The target was an L,D-transpeptidase from Verrucomicrobiae.

Target sequence: MNMHKTLIFAAVVLGTSGFSSCSMNKPGGGILSYHAYDRPAKLPQDPAAVTVKVSLSKQRAYLMEGREMLMVMPVSIGAPETPTPVGDFRITDKERKRREGGSANGSPLPYWCGFKPGLGFHTGWLKHHPCTNGCIRMHENLAPKFYRLVSIGTPVNISYAQPQDAQWAHMKLPPDAGPLPDYDSAMYLGDGYFHRHKEPEFE

Starting binder sequence: MKKKENKKLVKKLRKEVKKAAKKVKLTEEELESIVYVLFPHYQGMSKEVIKSFKESARANLSEEGKEVLKKLIKKQ

This is the structural model for those sequences.
């Protein structure tokens, strides 16, 4: 049983022929390329005190309660042409089963947490370089944890660098797992895709 | 306005990276990582921000890719 990594998100979501063409159909490595991200997160003592800090230079998001780190996650951010904006935002909407454009045929945007019109966090394929149309992609094992930890109104600060970057200087992203995932396309476009995320673990 | 200027600069930077890497084999990931460091460099961002971008890119670069980045940063 030979399952390759899921790459359909990157090709479909980005829509850029150059990016998709360069990465498509190359053999991937193992079954789970982002296994190192699958760590239990801490639950906050006060859910209303949770904040999110995004570092564009490190492609990381830090979920904080005061000075305590609840979780850290690698992300993929907007390409230079379509940058993820810097600034102070708040989570404005959450939607576990969202599709691009609201269409049944749209690319899936699981665990959506919006922070600006047309922009949000969602599950997707991670790259070691900025590659999105502005959204912030989360690893599929981390997205459910993020989704549970943030609420509508949660502050989100997006900066080129964050004080927390030095604290996690040793963290390395796994290698790019290669081209598009080898999921059956019916799985990707079907409702079942939204139910394949594993249950979040907390400390 | 800013989006159009960003696209023009990124296109120029990709051409510069490809030219500088003509005799080495860079992956697409490496090429785009170098472009992403050059972008804030050409925008005149602070040394601290540029350093952060360099550290991230170098983690994903081969020794050949690191030399291409070093050459292009030096060139301006």
């Amino acid at each position: 049983m030979n399952m390759h990594k899921t790459l359909i998100f990157a090709a479909v979501v980005l829509g850029t022929s150059g990016f998709s063409s360069c990465s498509m159909n190359k053999p991937g490595g193992g079954i789970l390329s982002y296994h190192a991200y699958d760590r239990p997160a801490k639950l906050p003592q006060d859910p209303a005190a949770v904040t999110v800090k995004v570092s564009l230079s490190k492609q990381r998001a830090y979920l904080m309660e005061g000075r305590e780190m609840l979780m850290v996650m690698p992300v993929s951010i907007g390409a230079p042409e379509t940058p993820t904006p810097v600034g102070d935002f708040r989570i404005t909407d959450k939607e576990r089963k969202r599709r691009e454009g609201g269409s049944a045929n749209g690319s899936p945007l699981p665990y959506w947490c919006g922070f600006k019109p047309g922009l949000g966090f969602h599950t997707g394929w991670l790259k070691h370089h900025p590659c999105t149309n502005g959204c912030i992609r989360m690893h599929e094992n981390l997205a459910p944890k993020f989704y549970r930890l943030v609420s509508i109104g949660t502050p989100v600060n997006i900066s080129y660098a964050q004080p927390q970057d030095a604290q996690w200087a040793h963290m390395k992203l796994p290698p790019d797992a290669g081209p598009l995932p080898d999921y059956d396309s019916a799985m990707y476009l079907g409702d079942g895709y939204f139910h394949r995320h594993k249950e979040p673990e907390f400390e | 306005m800013k989006k159009k200027e960003n696209k023009k600069l990124v296109k120029k930077l990709r051409k510069e990276v490809k030219k500088a890497a003509k005799k080495v084999k860079l992956t697409e990931e490496e090429l785009e990582s170098i472009v992403y460091v050059l972008f804030p460099h050409y925008q005149g961002m602070s040394k601290e921000v540029i350093k952060s971008f360099k550290e991230s890119a170098r983690a994903n670069l081969s020794e050949e890719g690191k030399e291409v980045l070093k050459k292009l940063i030096k060139k301006q």

All structures and binding outcomes described here were computed, and none was measured.

## Candidate 1

The starting binder served as the template, the best design so far. In its second helix, S to W at position 33 replaced a serine that only grazed target H128 and H129. The target was predicted to find this candidate an essentially unchanged partner. W33 lay against target H128, H129 and P130 and hydrogen-bonded to the H128 backbone. Binder E29 lost its hydrogen bond to target H129, which may have offset the gain.

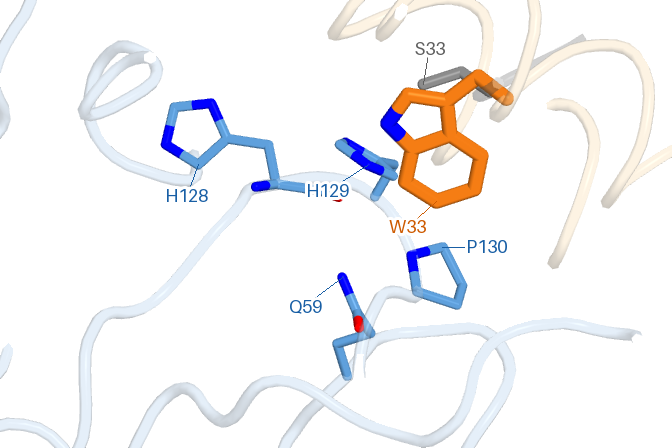
S to W at position 33 beside target H128, H129 and P130, with the old side chain gray, the new one orange and target residues blue. Throughout, dashed lines are the polar contacts of just the one model drawn; some don't hold up in repeat predictions, and the text doesn't count them.

## Candidate 2

The mutations were K to R at position 3, F to Q at 39 and V to K at 49. K3 had brushed target E81 and T82, while F39 had rested on target P80 and V49 on target Y160. With these introduced, predicted affinity fell sharply. No reliable complex emerged. Polar side chains probably made poor substitutes for hydrophobic ones against these rings.

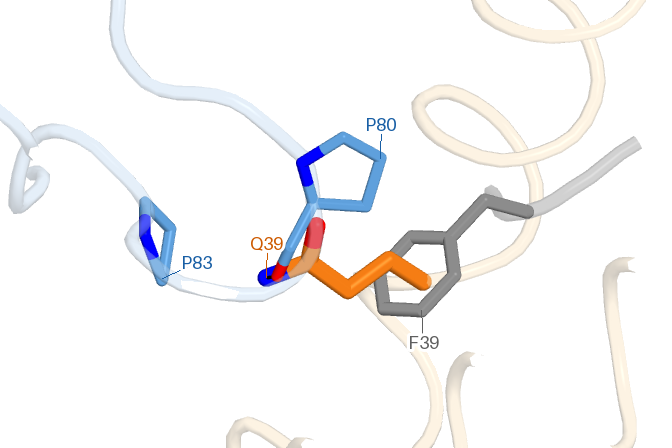
F to Q at position 39, with target P80 and P83.

## Candidate 3

E to F at position 32 replaced a helix 2 glutamate that leaned on target H129. As a result, predicted affinity was lost. F32 kept that contact and binder F53 reached target L56, but the salt bridge from binder R14 to target E81 disappeared. Losing this charge pair may have outweighed the added packing.

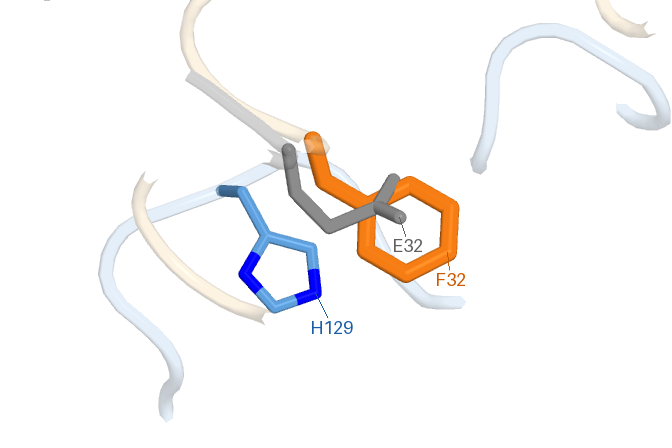
E to F at position 32, with target H129.

## Candidate 4

K to R at position 3 was tested alone, at the helix 1 site bordering target E81 and T82. Under this mutation, computed affinity hardly moved. Arginine kept the charge and the same marginal contact, suggesting that the other mutations had caused the loss in candidate 2.

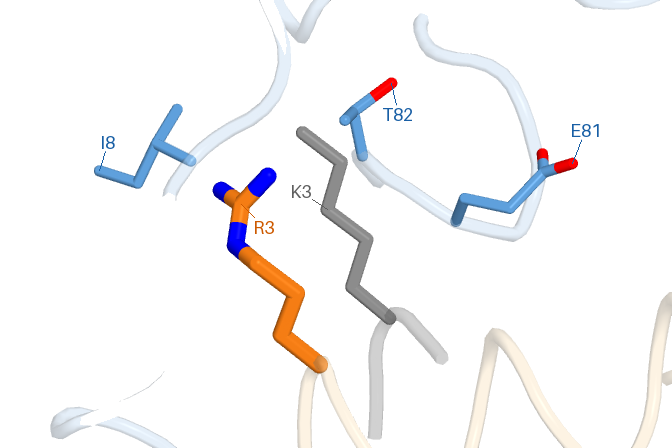
K to R at position 3, near target E81 and T82.

## Candidate 5

This candidate combined N to M at position 6, S to D at 52 and F to D at 53. N6 had touched target E81, S52 had hydrogen-bonded to target S57, and F53 had covered target S57 and Y160. The target was predicted to find it a far looser partner. Its placement was too uncertain to assign contacts. Burying a carboxylate in place of an aromatic ring would be costly, although the mutations were not separated.

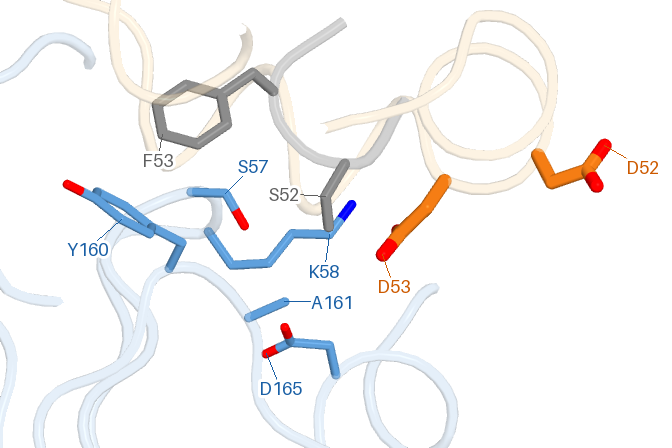
F to D at position 53 and S to D at 52, laid onto the template's pose near target S57, K58 and Y160.

## Candidate 6

The mutations were E to D at position 28, E to M at 32 and F to V at 53. E28 had no lasting target contact, E32 adjoined target H129, and F53 lay against target S57 and Y160. With these introduced, predicted affinity fell. The binding arrangement was again uncertain. Valine may have been too short to replace the ring, but position 32 had also proved sensitive.

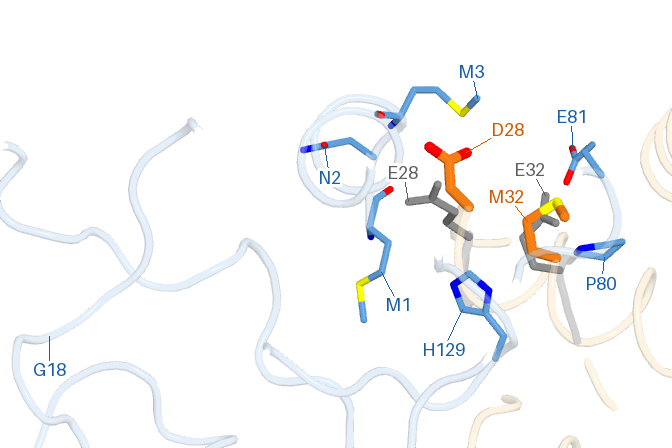
E to M at position 32 and E to D at 28, with target P80, E81 and H129.

## Candidate 7

N to L at position 6, S to W at 33 and N to Y at 60 were made together. N6 had touched target E81, S33 had grazed target H128 and H129, and N60, in helix 3, had hydrogen-bonded to the side chain and backbone of target H128. As a result, predicted affinity was gained, and this candidate became the template.

The binder shifted on the target. L6 met target E81 and P83, and W33 repeated its contacts from candidate 1, with binder E29 again losing its bond to target H129. Y60 lay against target H128 and K172 and hydrogen-bonded to the target's L173 backbone, while binder F53 reached target L56. Larger side chains plausibly covered the loops better. Since W33 alone had been neutral, the gain probably required L6, Y60 or a combination.

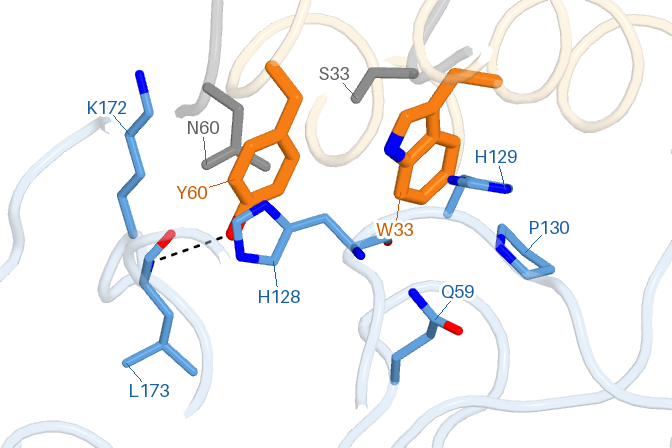
S to W at position 33 and N to Y at 60, with target H128, H129, P130, K172 and L173.

## Candidate 8

S to D at position 52 replaced the helix 3 serine that hydrogen-bonded to target S57. Under this mutation, modelled affinity stayed about level. D52 only skimmed target S57, K58 and A161, while binder Y60 gained contact with target L173. The hydrogen bond appeared dispensable, pointing toward position 53 or 6 as the source of the loss in candidate 5.

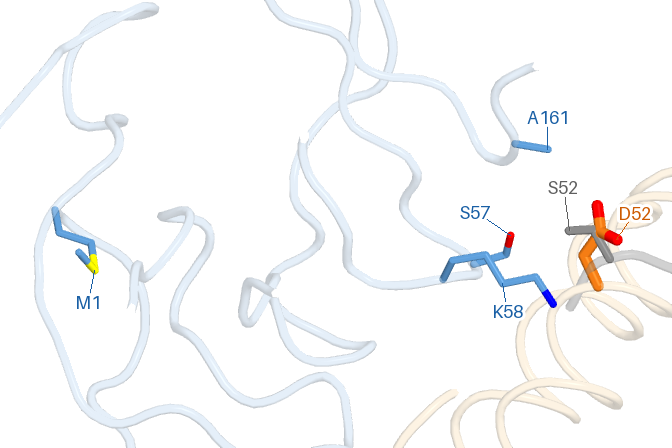
S to D at position 52, with target S57, K58 and A161.

## Candidate 9

P to L at position 40 changed a helix 2 residue with no persistent target contact. The target was predicted to find this candidate a far tighter partner, and it became the template. L40 made no lasting contact either, and binder S52 lost its bond to target S57, so the contacts did not explain the gain. Proline lacks the backbone NH needed for helical hydrogen bonding, and leucine may have steadied the helix carrying binder W33, Y36 and F39.

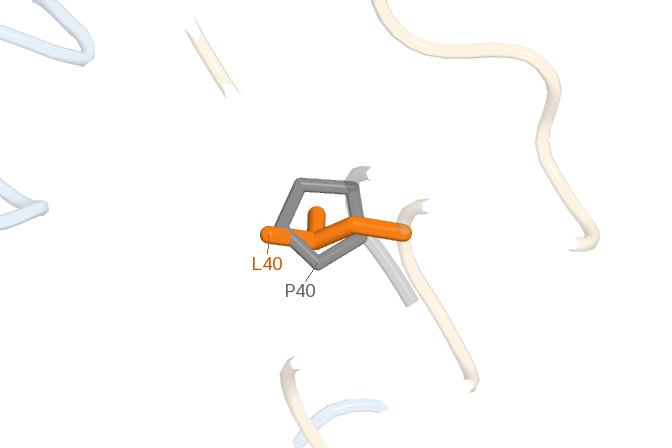
P to L at position 40, with no target residue close enough to be drawn.

## Candidate 10

The mutations were M to K at position 45, F to L at 53 and Y to R at 60. M45, in a loop, had touched target Y160, F53 had spanned target L56, S57 and Y160, and Y60 had rested on target H128. With these introduced, predicted affinity fell.

K45 still met target Y160, but L53 retained only target S57, and R60 scarcely reached the target. Binder W33 and L40 found new contacts, whereas binder L6, E29 and E55 lost their links to target E81, H128 and K58, respectively. Removing both aromatic rings may have loosened the fit of helix 3.

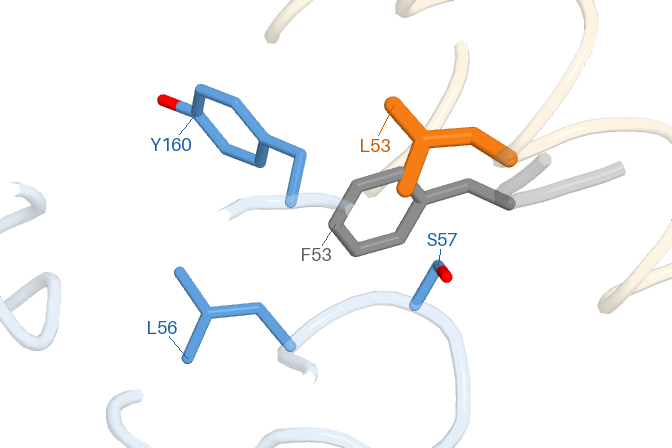
F to L at position 53, with target L56, S57 and Y160.

## Candidate 11

This candidate carried S to V at position 52, A to E at 59 and K to E at 70. S52 now only skimmed target S57, K58 and A161, and neither A59 nor K70 engaged the target. Predicted affinity was neither appreciably gained nor lost. V52 settled against target S57, E70 stayed clear, and E59 took over the salt bridge to target K58 from binder E55, apparently an even exchange.

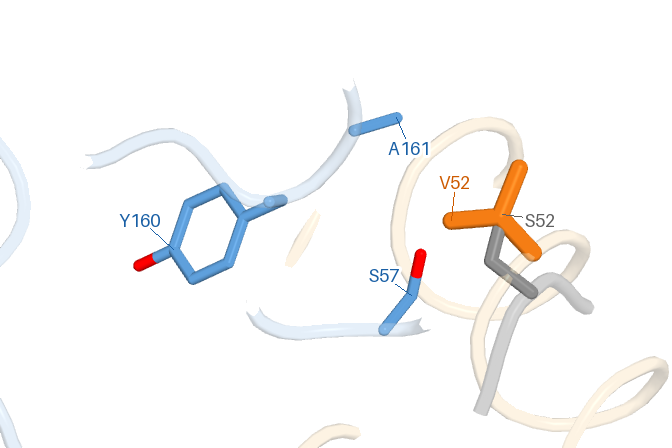
S to V at position 52, with target S57, Y160 and A161.

## Candidate 12

The mutations were L to E at position 6, E to M at 28 and F to Y at 53. L6 had touched target E81 and P83, E28 had by now formed a salt bridge with target K127, and F53 had covered target L56, S57 and Y160. Under these mutations, computed affinity moved downward.

Y53 preserved the ring's contacts and binder S52 regained its hydrogen bond, but E6 and M28 disengaged, and binder E29 lay near the like-charged target D176. Repulsion between E6 and target E81, together with the lost salt bridge, offered a plausible explanation.

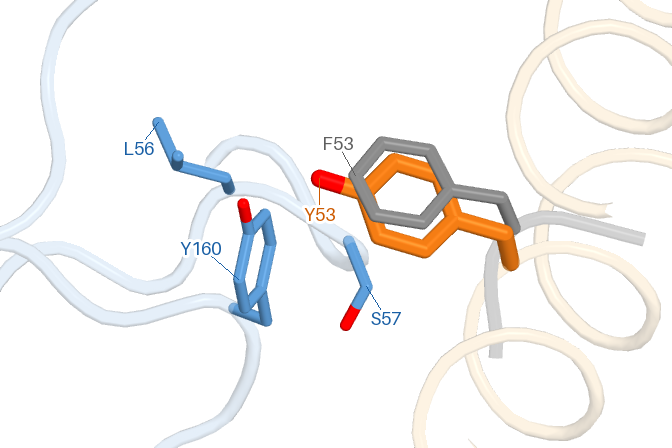
F to Y at position 53, with target L56, S57 and Y160.

## Candidate 13

K to G at position 7, E to D at 32 and E to A at 55 were combined. K7 had leaned on target E81 and E32 on target H129, while E55 had paired with target K58. The target was predicted to find this a looser partner.

D32 added a hydrogen bond to target H129, but G7 and A55 nearly lost touch with the target. Binder R14 lost its salt bridge to target E81, and binder E29 approached target D176. Poorer charge pairing, and perhaps glycine's destabilization of helix 1, could have accounted for the decline.

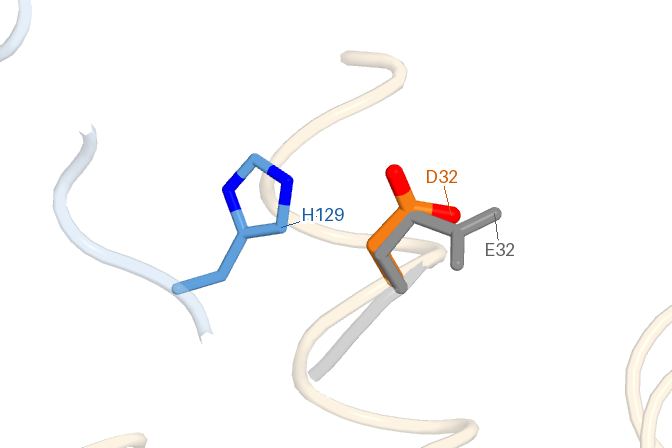
E to D at position 32, with target H129.

## Candidate 14

The mutations were E to D at position 29, Y to W at 36 and E to Q at 55. E29 had hydrogen-bonded to target H128, Y36 had lain against target P80 and P130, and E55 had paired with target K58. With these introduced, predicted affinity held roughly steady.

W36 kept the proline contacts, reached target A79 and hydrogen-bonded to the target's G78 backbone. D29 and binder E28 hydrogen-bonded to target H129, and Q55 to target K58. These conservative replacements seemed to trade comparable interactions.

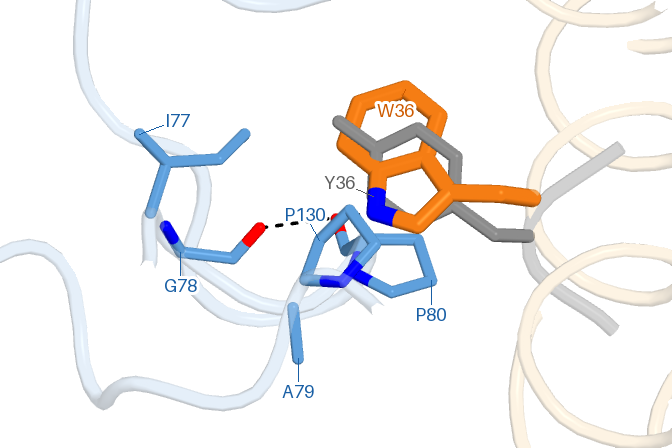
Y to W at position 36, with target G78, A79, P80 and P130.

## Candidate 15

S to V at position 52 was tested alone, where serine lightly brushed target S57, K58 and A161. Predicted affinity showed no clear gain or loss. V52 touched target S57, and binder E55 again lost its salt bridge to target K58. With no E59 to replace it, that bridge appeared expendable, unless the new packing compensated.

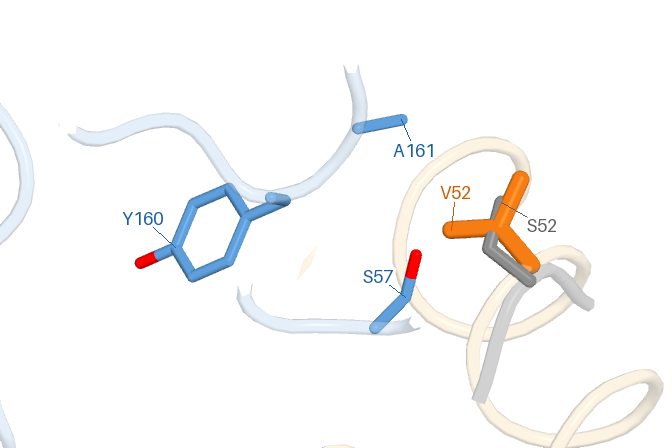
S to V at position 52 on its own, with target S57, Y160 and A161.

## Candidate 16

This candidate combined R to I at position 14, E to P at 28 and W to I at 33. R14 and E28 had formed salt bridges with target E81 and K127, and W33 had covered target H128, H129 and P130. Under these mutations, modelled affinity moved steeply downward.

The binder shifted, both bridges vanished, and I33 retained only target H129. New contacts from binder E29 to the target's H128 backbone and from binder A59 to target K172 evidently fell short. Proline may also have distorted helix 2, but no single mutation could be blamed.

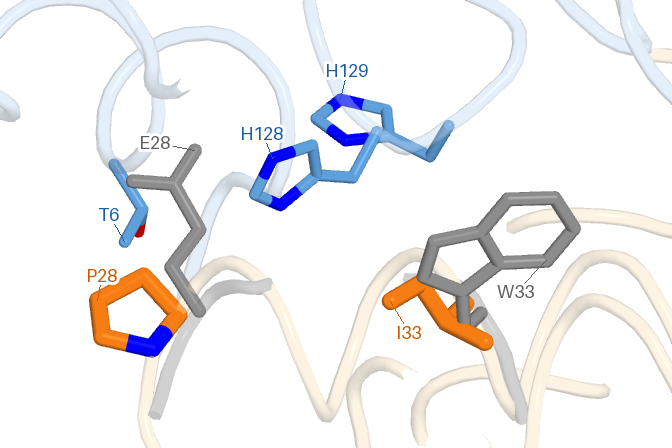
W to I at position 33 and E to P at 28, with the old binder laid onto the new pose near target H128 and H129.

## Candidate 17

I to L at position 73 changed a helix 4 residue that did not engage the target. The target was predicted to find this much the same partner. L73 also stayed off the interface, and the similar side chain probably preserved the fold.

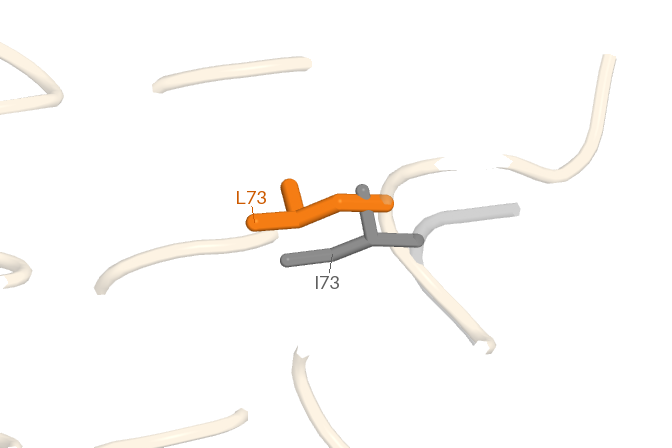
I to L at position 73, with no target residue near enough to be shown.

## What the predictions favored

Candidate 9 was the best design, with a confidently modelled interface and far stronger predicted binding than the starting binder. It carried N to L at position 6, S to W at 33, P to L at 40 and N to Y at 60.

Final binder sequence: MKKKELKKLVKKLRKEVKKAAKKVKLTEEELEWIVYVLFLHYQGMSKEVIKSFKESARAYLSEEGKEVLKKLIKKQ

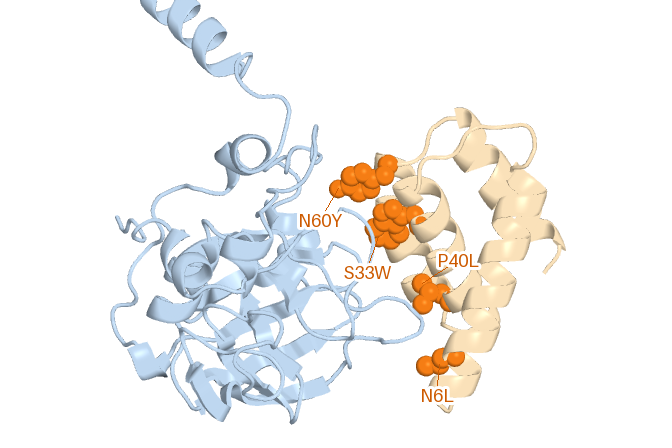
The whole final complex, with the target pale blue, the binder pale orange and side chains that differ from the start as orange spheres.

The predictions favored hydrophobic and aromatic side chains against the target's loops. Binder L6, V10, Y36 and F39 covered the region of target P80 to P83, W33 and Y60 met target H128, and M45, V49 and F53 gathered around target Y160. Position 36 appeared to accept tryptophan as well as tyrosine. The largest gain came from leucine in place of proline at position 40, probably through the binder's own structure.

Charge pairs complemented this packing, with binder R14 facing target E81 and binder E28 facing target K127. The E55 bridge to target K58 seemed less important, and positions 3, 52 and 73 tolerated the replacements tested singly.

The predictions disfavored phenylalanine at position 32. With less certainty, because the mutations came in groups, they also argued against polar replacements at 39 and 49, nonaromatic residues at 53, an acid at 6, glycine at 7, proline at 28 and loss of the arginine at 14.